User: The target is a winged helix DNA-binding domain-containing protein from Ferroplasmaceae.

Target sequence: MDNNIQKELTDLLRQISVEISNTPMDSSSRLIIIMALAVSKRMKLSDLMKVTGCGKGSIENHISKLESYGFIKTEKISFFKSPRVYAELTDSGKKFYENYLQLVGKFLKDSESKEDHT

Starting minibinder: EEPEDKFRLLKPLLRPIHRAGSILDEIGEIDPDDEEDVEKLRELIRELKEAFREMLEIPKLLEYIKEGRFDERRFARRALRRGRR

Co-folded model of the target and the binder:
């Protein structure tokens, strides 16, 4: 019984891992970026550096991967003395985030059916 | 535009995301035919459940921050208590 439930949970975890591997979410920093943008809608690159703790090179790499996959879009405003880059989620990025949270919620629900909460 | 105060609240709450990713990587290396790895898998699943529970509280807290209704100490304690099981 426990082994069967372990196999079912492992299969669900593999689904979660496949969702991550088929997208540029194989980095915790990129998921953090998605979460922050889901709430704030639009953020400066400098603010994303603060949220993630990433340096400039790392954040630019994460942003480039997320943009090339279509999860975010960026706008460069060179009007200021140094260019400012803003990022926001596309509809595809919002959909991925919501689907990812649904899978995590399903995992928690399925794994808790046999614990001290119903 | 006071986004830095909001983002200061985010940093400690984002740690469960890092932990969940690390645990998923360890689970991906499990050999289901190795009895020792199977025992490790049980512990990793328990740890992952805790990390996921904390992670699911983050969007709720971010919505409260966005709406200006956030009490940092009150909500952070409630989110962490829920994830401690």

Expert: All structures and outcomes here are computed predictions, with no experimental check.

User: Tag the binder's F7->M/L24->N variant: better, worse or tie?

Expert: Worse, as predicted. Binder F7, in helix 1, rests against target M43, D47 and V51, while binder L24 grazes target L13, I16, S17 and I20. The variant cannot be placed reliably, and neither change can be blamed alone. The starting sequence remains the working design.

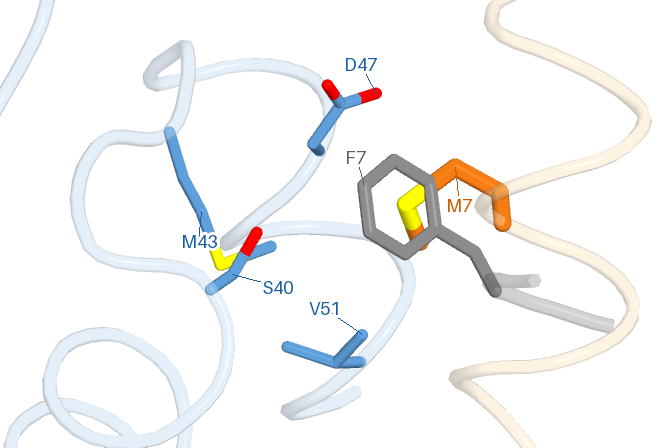
F7->M near target M43, D47 and V51, with the old side chain gray, the new one orange and target residues blue. Dashes in these pictures mark polar contacts in a single prediction; the text follows the consensus of the predictions, so the two can differ.

User: What's the binding verdict on L10->Q/K66->E?

Expert: Indifferent: no real change is predicted. Binder position 10 trades a faint touch on target V51 for contact with G53. Binder position 66 leaves target V39 and hydrogen-bonds to neighbouring S40. The new contacts bring no net gain, so neither change is kept.

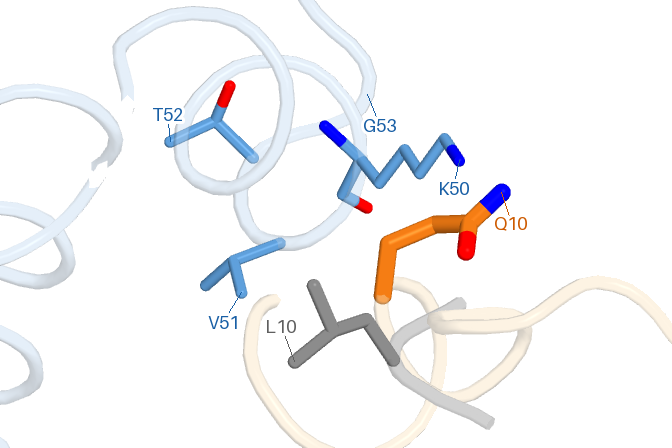
L10->Q, overlaid near target V51 and G53.

User: Which direction does binding move with V38->A?

Expert: Upward, in the prediction. Binder V38, in helix 2, only brushes target Q6, whereas A38 makes a backbone hydrogen bond to it. The smaller side chain may let the glutamine approach the main chain. A38 joins the working design.

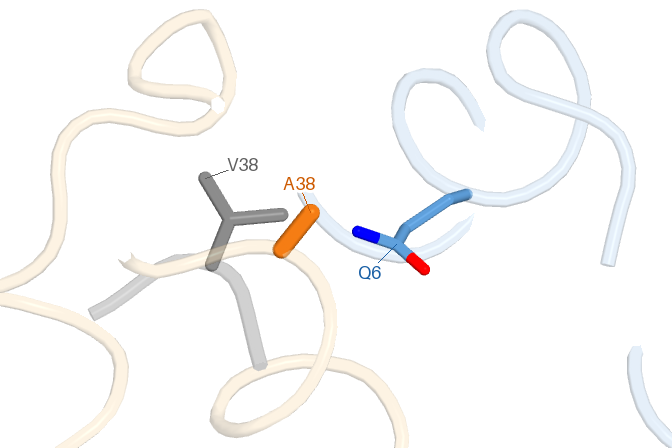
V38->A beside target Q6.

User: Is complex formation favoured or disfavoured by P32->E/I45->L?

Expert: Strongly disfavoured, as modelled. Binder loop residue P32 lightly touches target R14, and binder I45, in helix 2, sits against target F107. The variant has no dependable placement, so contacts cannot explain the drop. The pair is discarded.

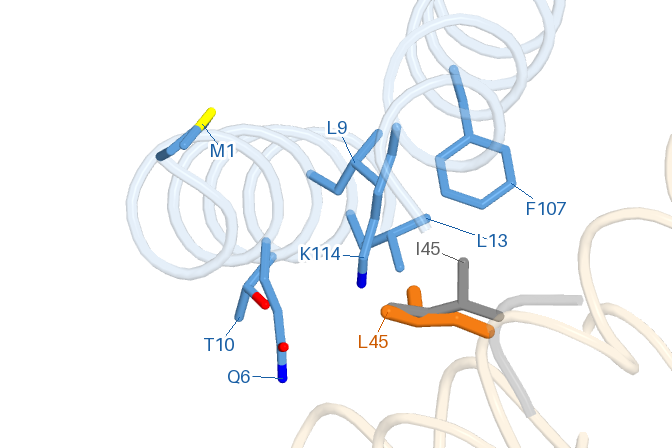
I45->L among target Q6, L9, L13 and F107.

User: Is E4->Q/L62->M better, worse or a tie?

Expert: Predicted worse, so both are dropped. Binder Q4 grazes target D47, where E4 had no lasting partner. Binder position 62 moves from target M35 and A36 to V39. The whole binder shifts, separating its L14 from target I32 and its I17 and H18 from target S28, which may outweigh the contacts gained.

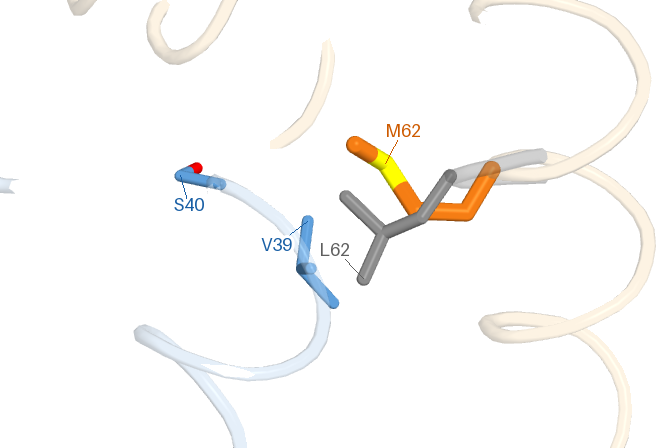
L62->M, overlaid near target V39 and S40.

User: What's the verdict on F7->I?

Expert: Unfavourable: much weaker predicted binding. In the working design, binder F7 lies against target K50; with isoleucine, no trustworthy arrangement emerges. The broad ring may help seat helix 1 in this particular sequence, and it stays.

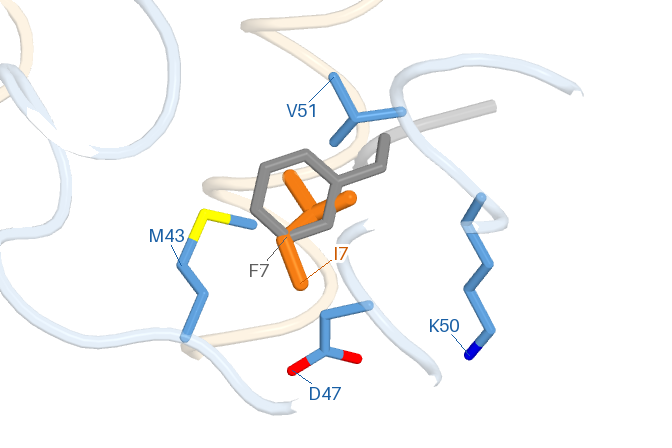
F7->I near target M43, D47, K50 and V51.

User: Which way does binding go with L14->Q/I45->L?

Expert: Upward, by prediction. Binder L14 touches target I32 and T52; glutamine keeps the first contact and hydrogen-bonds to the T52 backbone, which a leucine side chain cannot do. Binder L45 retains target F107 and adds Q6 and L9, although binder K49 loses target F107 and S111. Either change could be responsible, and both are carried forward.

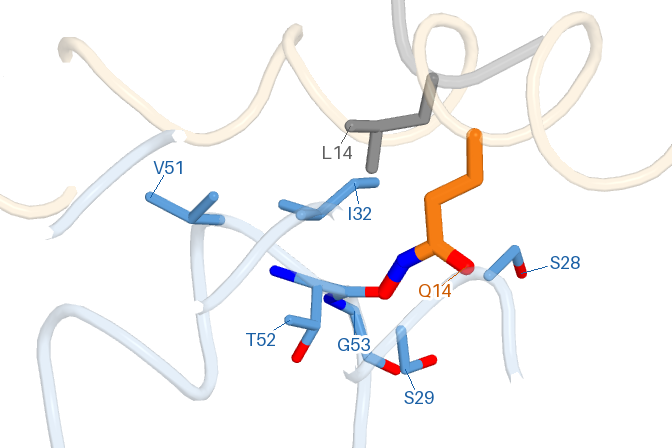
L14->Q near target S28, I32 and T52.

User: Does P59->A/L62->P favour or disfavour the complex?

Expert: It disfavours the modelled complex and is set aside. Binder position 59 loosens its hold on target M35, and binder position 62 loses target M35 and A36, keeping V39. Binder Q14 also loses its bond to target T52. Proline lacks a backbone hydrogen-bond donor, so moving it may distort helix 2.

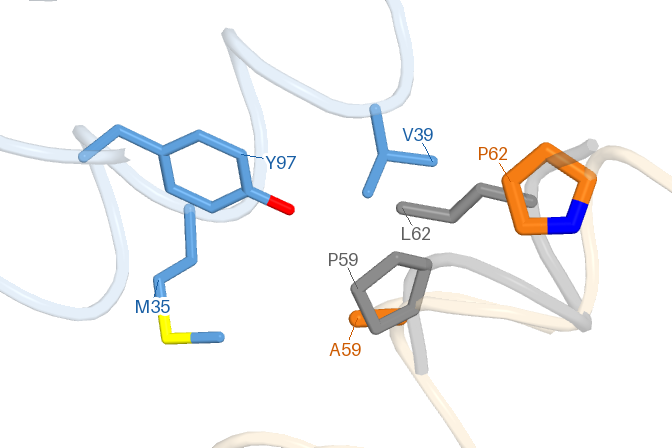
P59->A/L62->P, overlaid near target M35, V39 and Y97.

User: How would you tag I17->A/K49->V?

Expert: Far worse in the prediction. Binder I17 nestles among target S28, L31, I32 and M35, while binder K49 touches target L108 and forms a salt bridge with E115. The variant finds no reliable position. Lost nonpolar bulk, lost charge or both could explain that, and neither change is kept.

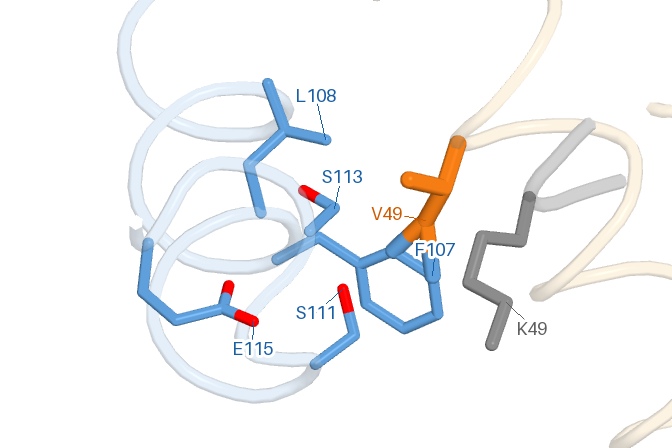
K49->V near target L108, S111 and E115.

User: What's the binding verdict on P32->E alone?

Expert: Indifferent: predicted binding holds, and P32 stays. Neither side chain has a lasting target contact. This variant differs from the much poorer one in round 4 only by binder Q14, showing how much the surrounding sequence matters.

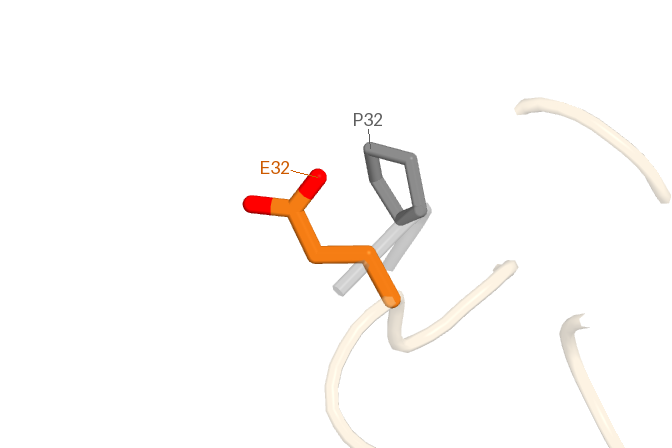
P32->E, with no target residue close enough to draw.

User: Where does binding move with E4->D/L10->Q?

Expert: Nowhere; the prediction stays about flat. Binder position 4 gives up target K50, and binder position 10 its slight touch on target V51. Those contacts appear dispensable. The working design is unchanged.

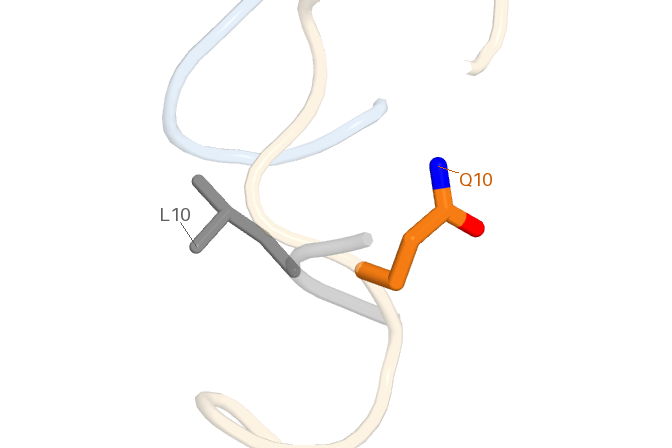
L10->Q, overlaid with no target residue in range.

User: Is complex formation favoured by F7->I on the current working design?

Expert: Neither favoured nor disfavoured, as computed, so F7 remains. It touches target V51, while isoleucine also reaches D47 and K50. Elsewhere, the bond to target T52 and some packing on target M35 disappear. The penalty from round 6 is absent now that the binder carries Q14 and L45.

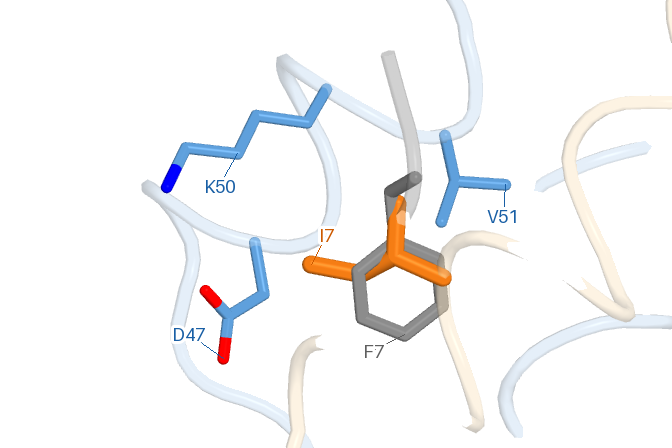
F7->I beside target D47, K50 and V51.

User: Better, worse or tie for L45->I/P59->L?

Expert: A predicted tie, and neither is adopted. Binder I45 keeps target L9 and F107 but swaps Q6 for M1. Binder L59 keeps target M35 and adds L101, while binder I58 and L62 come off that methionine. The gains and losses may cancel.

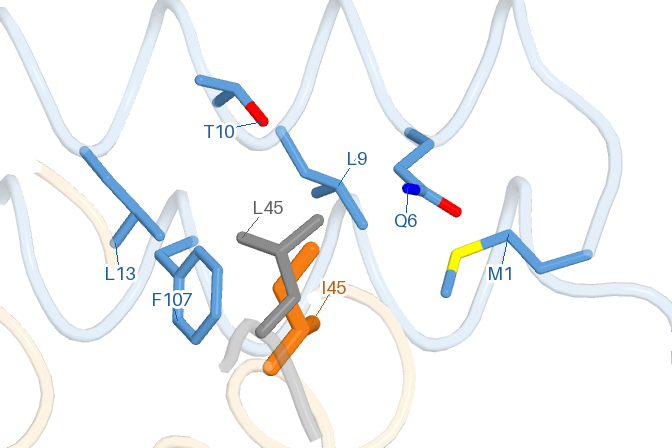
L45->I among target M1, Q6, L9 and F107.

User: What's the verdict on E2->H?

Expert: Indifferent: no real change in expected binding. This binder loop position has no persistent target partner with either residue, which fits the outcome. E2 stays.

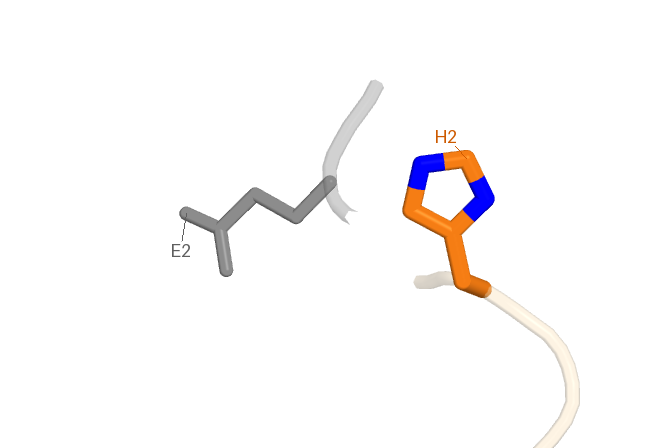
E2->H, overlaid with no target residue nearby.

User: Which direction does binding take with E2->K/A38->R?

Expert: It stays roughly level in the prediction. Binder position 2 still has no regular partner, and binder R38 only skims target Q6, as A38 now does. Small size is therefore apparently not essential there. Neither change is retained.

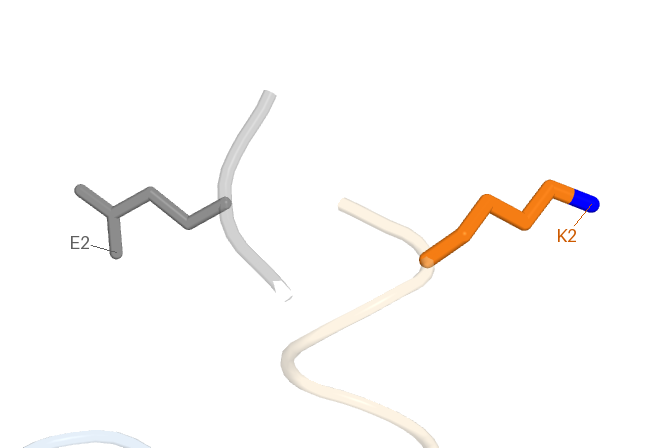
E2->K, overlaid with no target residue in range.

User: Is the complex favoured or disfavoured by F7->M/L48->Y?

Expert: Heavily disfavoured, as predicted, so both are rejected. Binder position 7 moves from target V51 to D47. Binder Y48 still meets target L13 and F107, but binder F52 loses target I16 and F107, and binder I17 loses target L31. A bulky, hydroxyl-bearing ring may crowd this nonpolar patch, though M7 could also contribute.

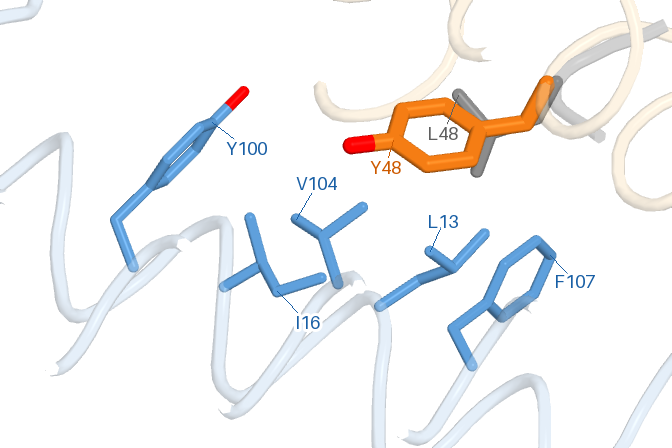
L48->Y among target L13, I16, V104 and F107.

User: Which tag fits P32->E/L48->I?

Expert: Better, as modelled, and both enter the working design. Binder E32 forms a salt bridge with target R14, where proline had no stable contact. Binder I48 touches target L13 and F107, just as leucine does. Since P32->E alone ties, I48 seems to matter, perhaps by seating the binder so that the charges can pair.

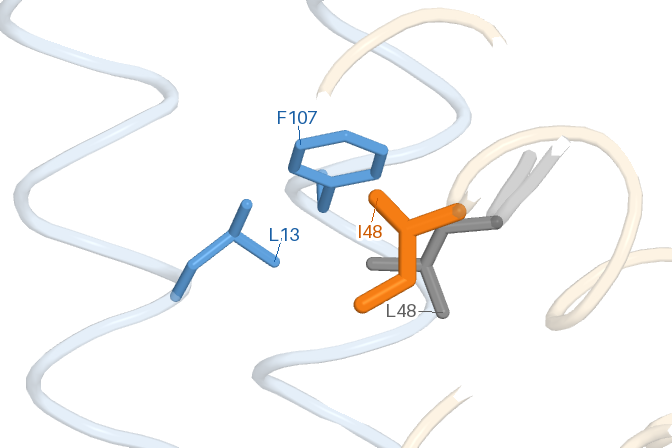
L48->I beside target L13 and F107.

User: What's the binding verdict on K11->A/I17->V?

Expert: Favourable: stronger predicted binding, and both are kept. Binder K11 leans on target G53, while alanine only grazes target K50 through G53. Binder V17 preserves isoleucine's contacts with target S28, L31 and I32. Binder R8 and L24 gain target K50 and I16 respectively, as binder H18 loses target S28. Smaller side chains may let helix 1 resettle, but neither earns the credit alone.

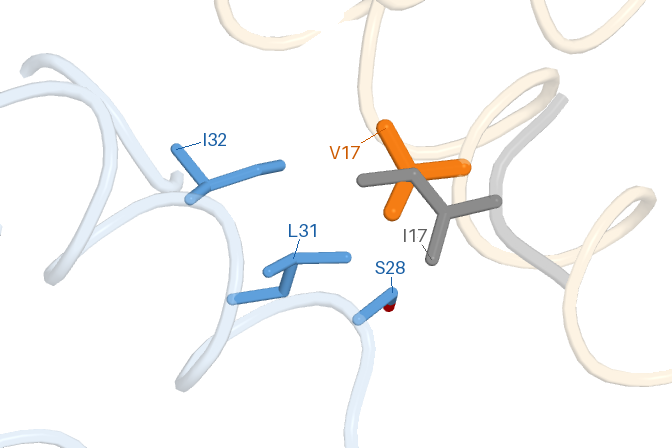
I17->V against target S28, L31 and I32.

User: Does K66->Y/L80->A favour or disfavour complex formation?

Expert: It is predicted to disfavour it, so neither is kept. Binder K66 hydrogen-bonds to target S40, whereas tyrosine lies against target M43 and D47. The salt bridge from binder D5 to target K50 also goes. These polar losses may matter, but binder position 80, in helix 3, could act indirectly despite having no lasting target contact.

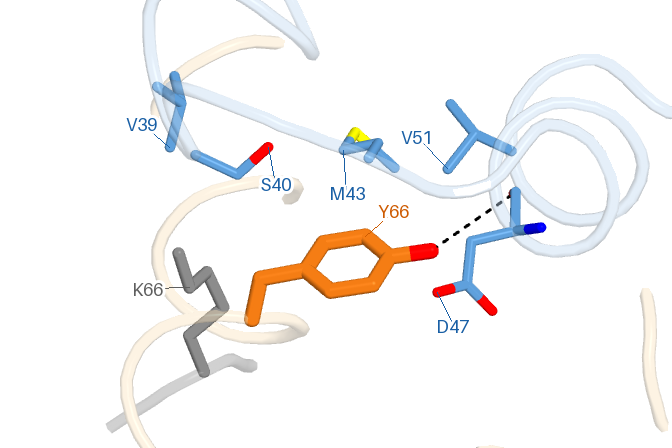
K66->Y near target S40, M43 and D47.

User: Which design is best overall?

Expert: The one carrying K11->A/L14->Q/I17->V/P32->E/V38->A/I45->L/L48->I, predicted to be far better than the start, with a confidently modelled interface.

Final sequence: EEPEDKFRLLAPLQRPVHRAGSILDEIGEIDEDDEEDAEKLRELLREIKEAFREMLEIPKLLEYIKEGRFDERRFARRALRRGRR

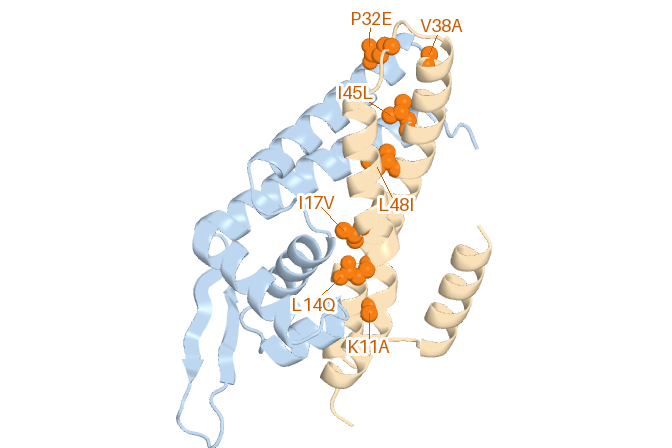
The final complex, with the target pale blue, the binder pale orange and changed side chains as orange spheres.

User: What does this target want from a binder?

Expert: The predictions favour a nonpolar face on helix 2. Binder L45, I48 and F52 cover the patch around target L13 and F107, while binder M55, L56 and I58 extend across target V104 and M35. On helix 1, they favour a hydrophobic residue at position 7 near target V51, and a compact branched one at 17 against target L31 and I32.

Around this core they favour polar partners: binder Q14 for the target T52 backbone and binder K66 for target S40, with binder D5, E32, K49 and R53 opposite target K50, R14, E115 and E112 respectively.

They argue against methionine or proline at binder position 62, tyrosine at 48 or 66, methionine at 7, and I17->A/K49->V. All those warnings come from paired changes, and a change's effect can depend heavily on the rest of the binder.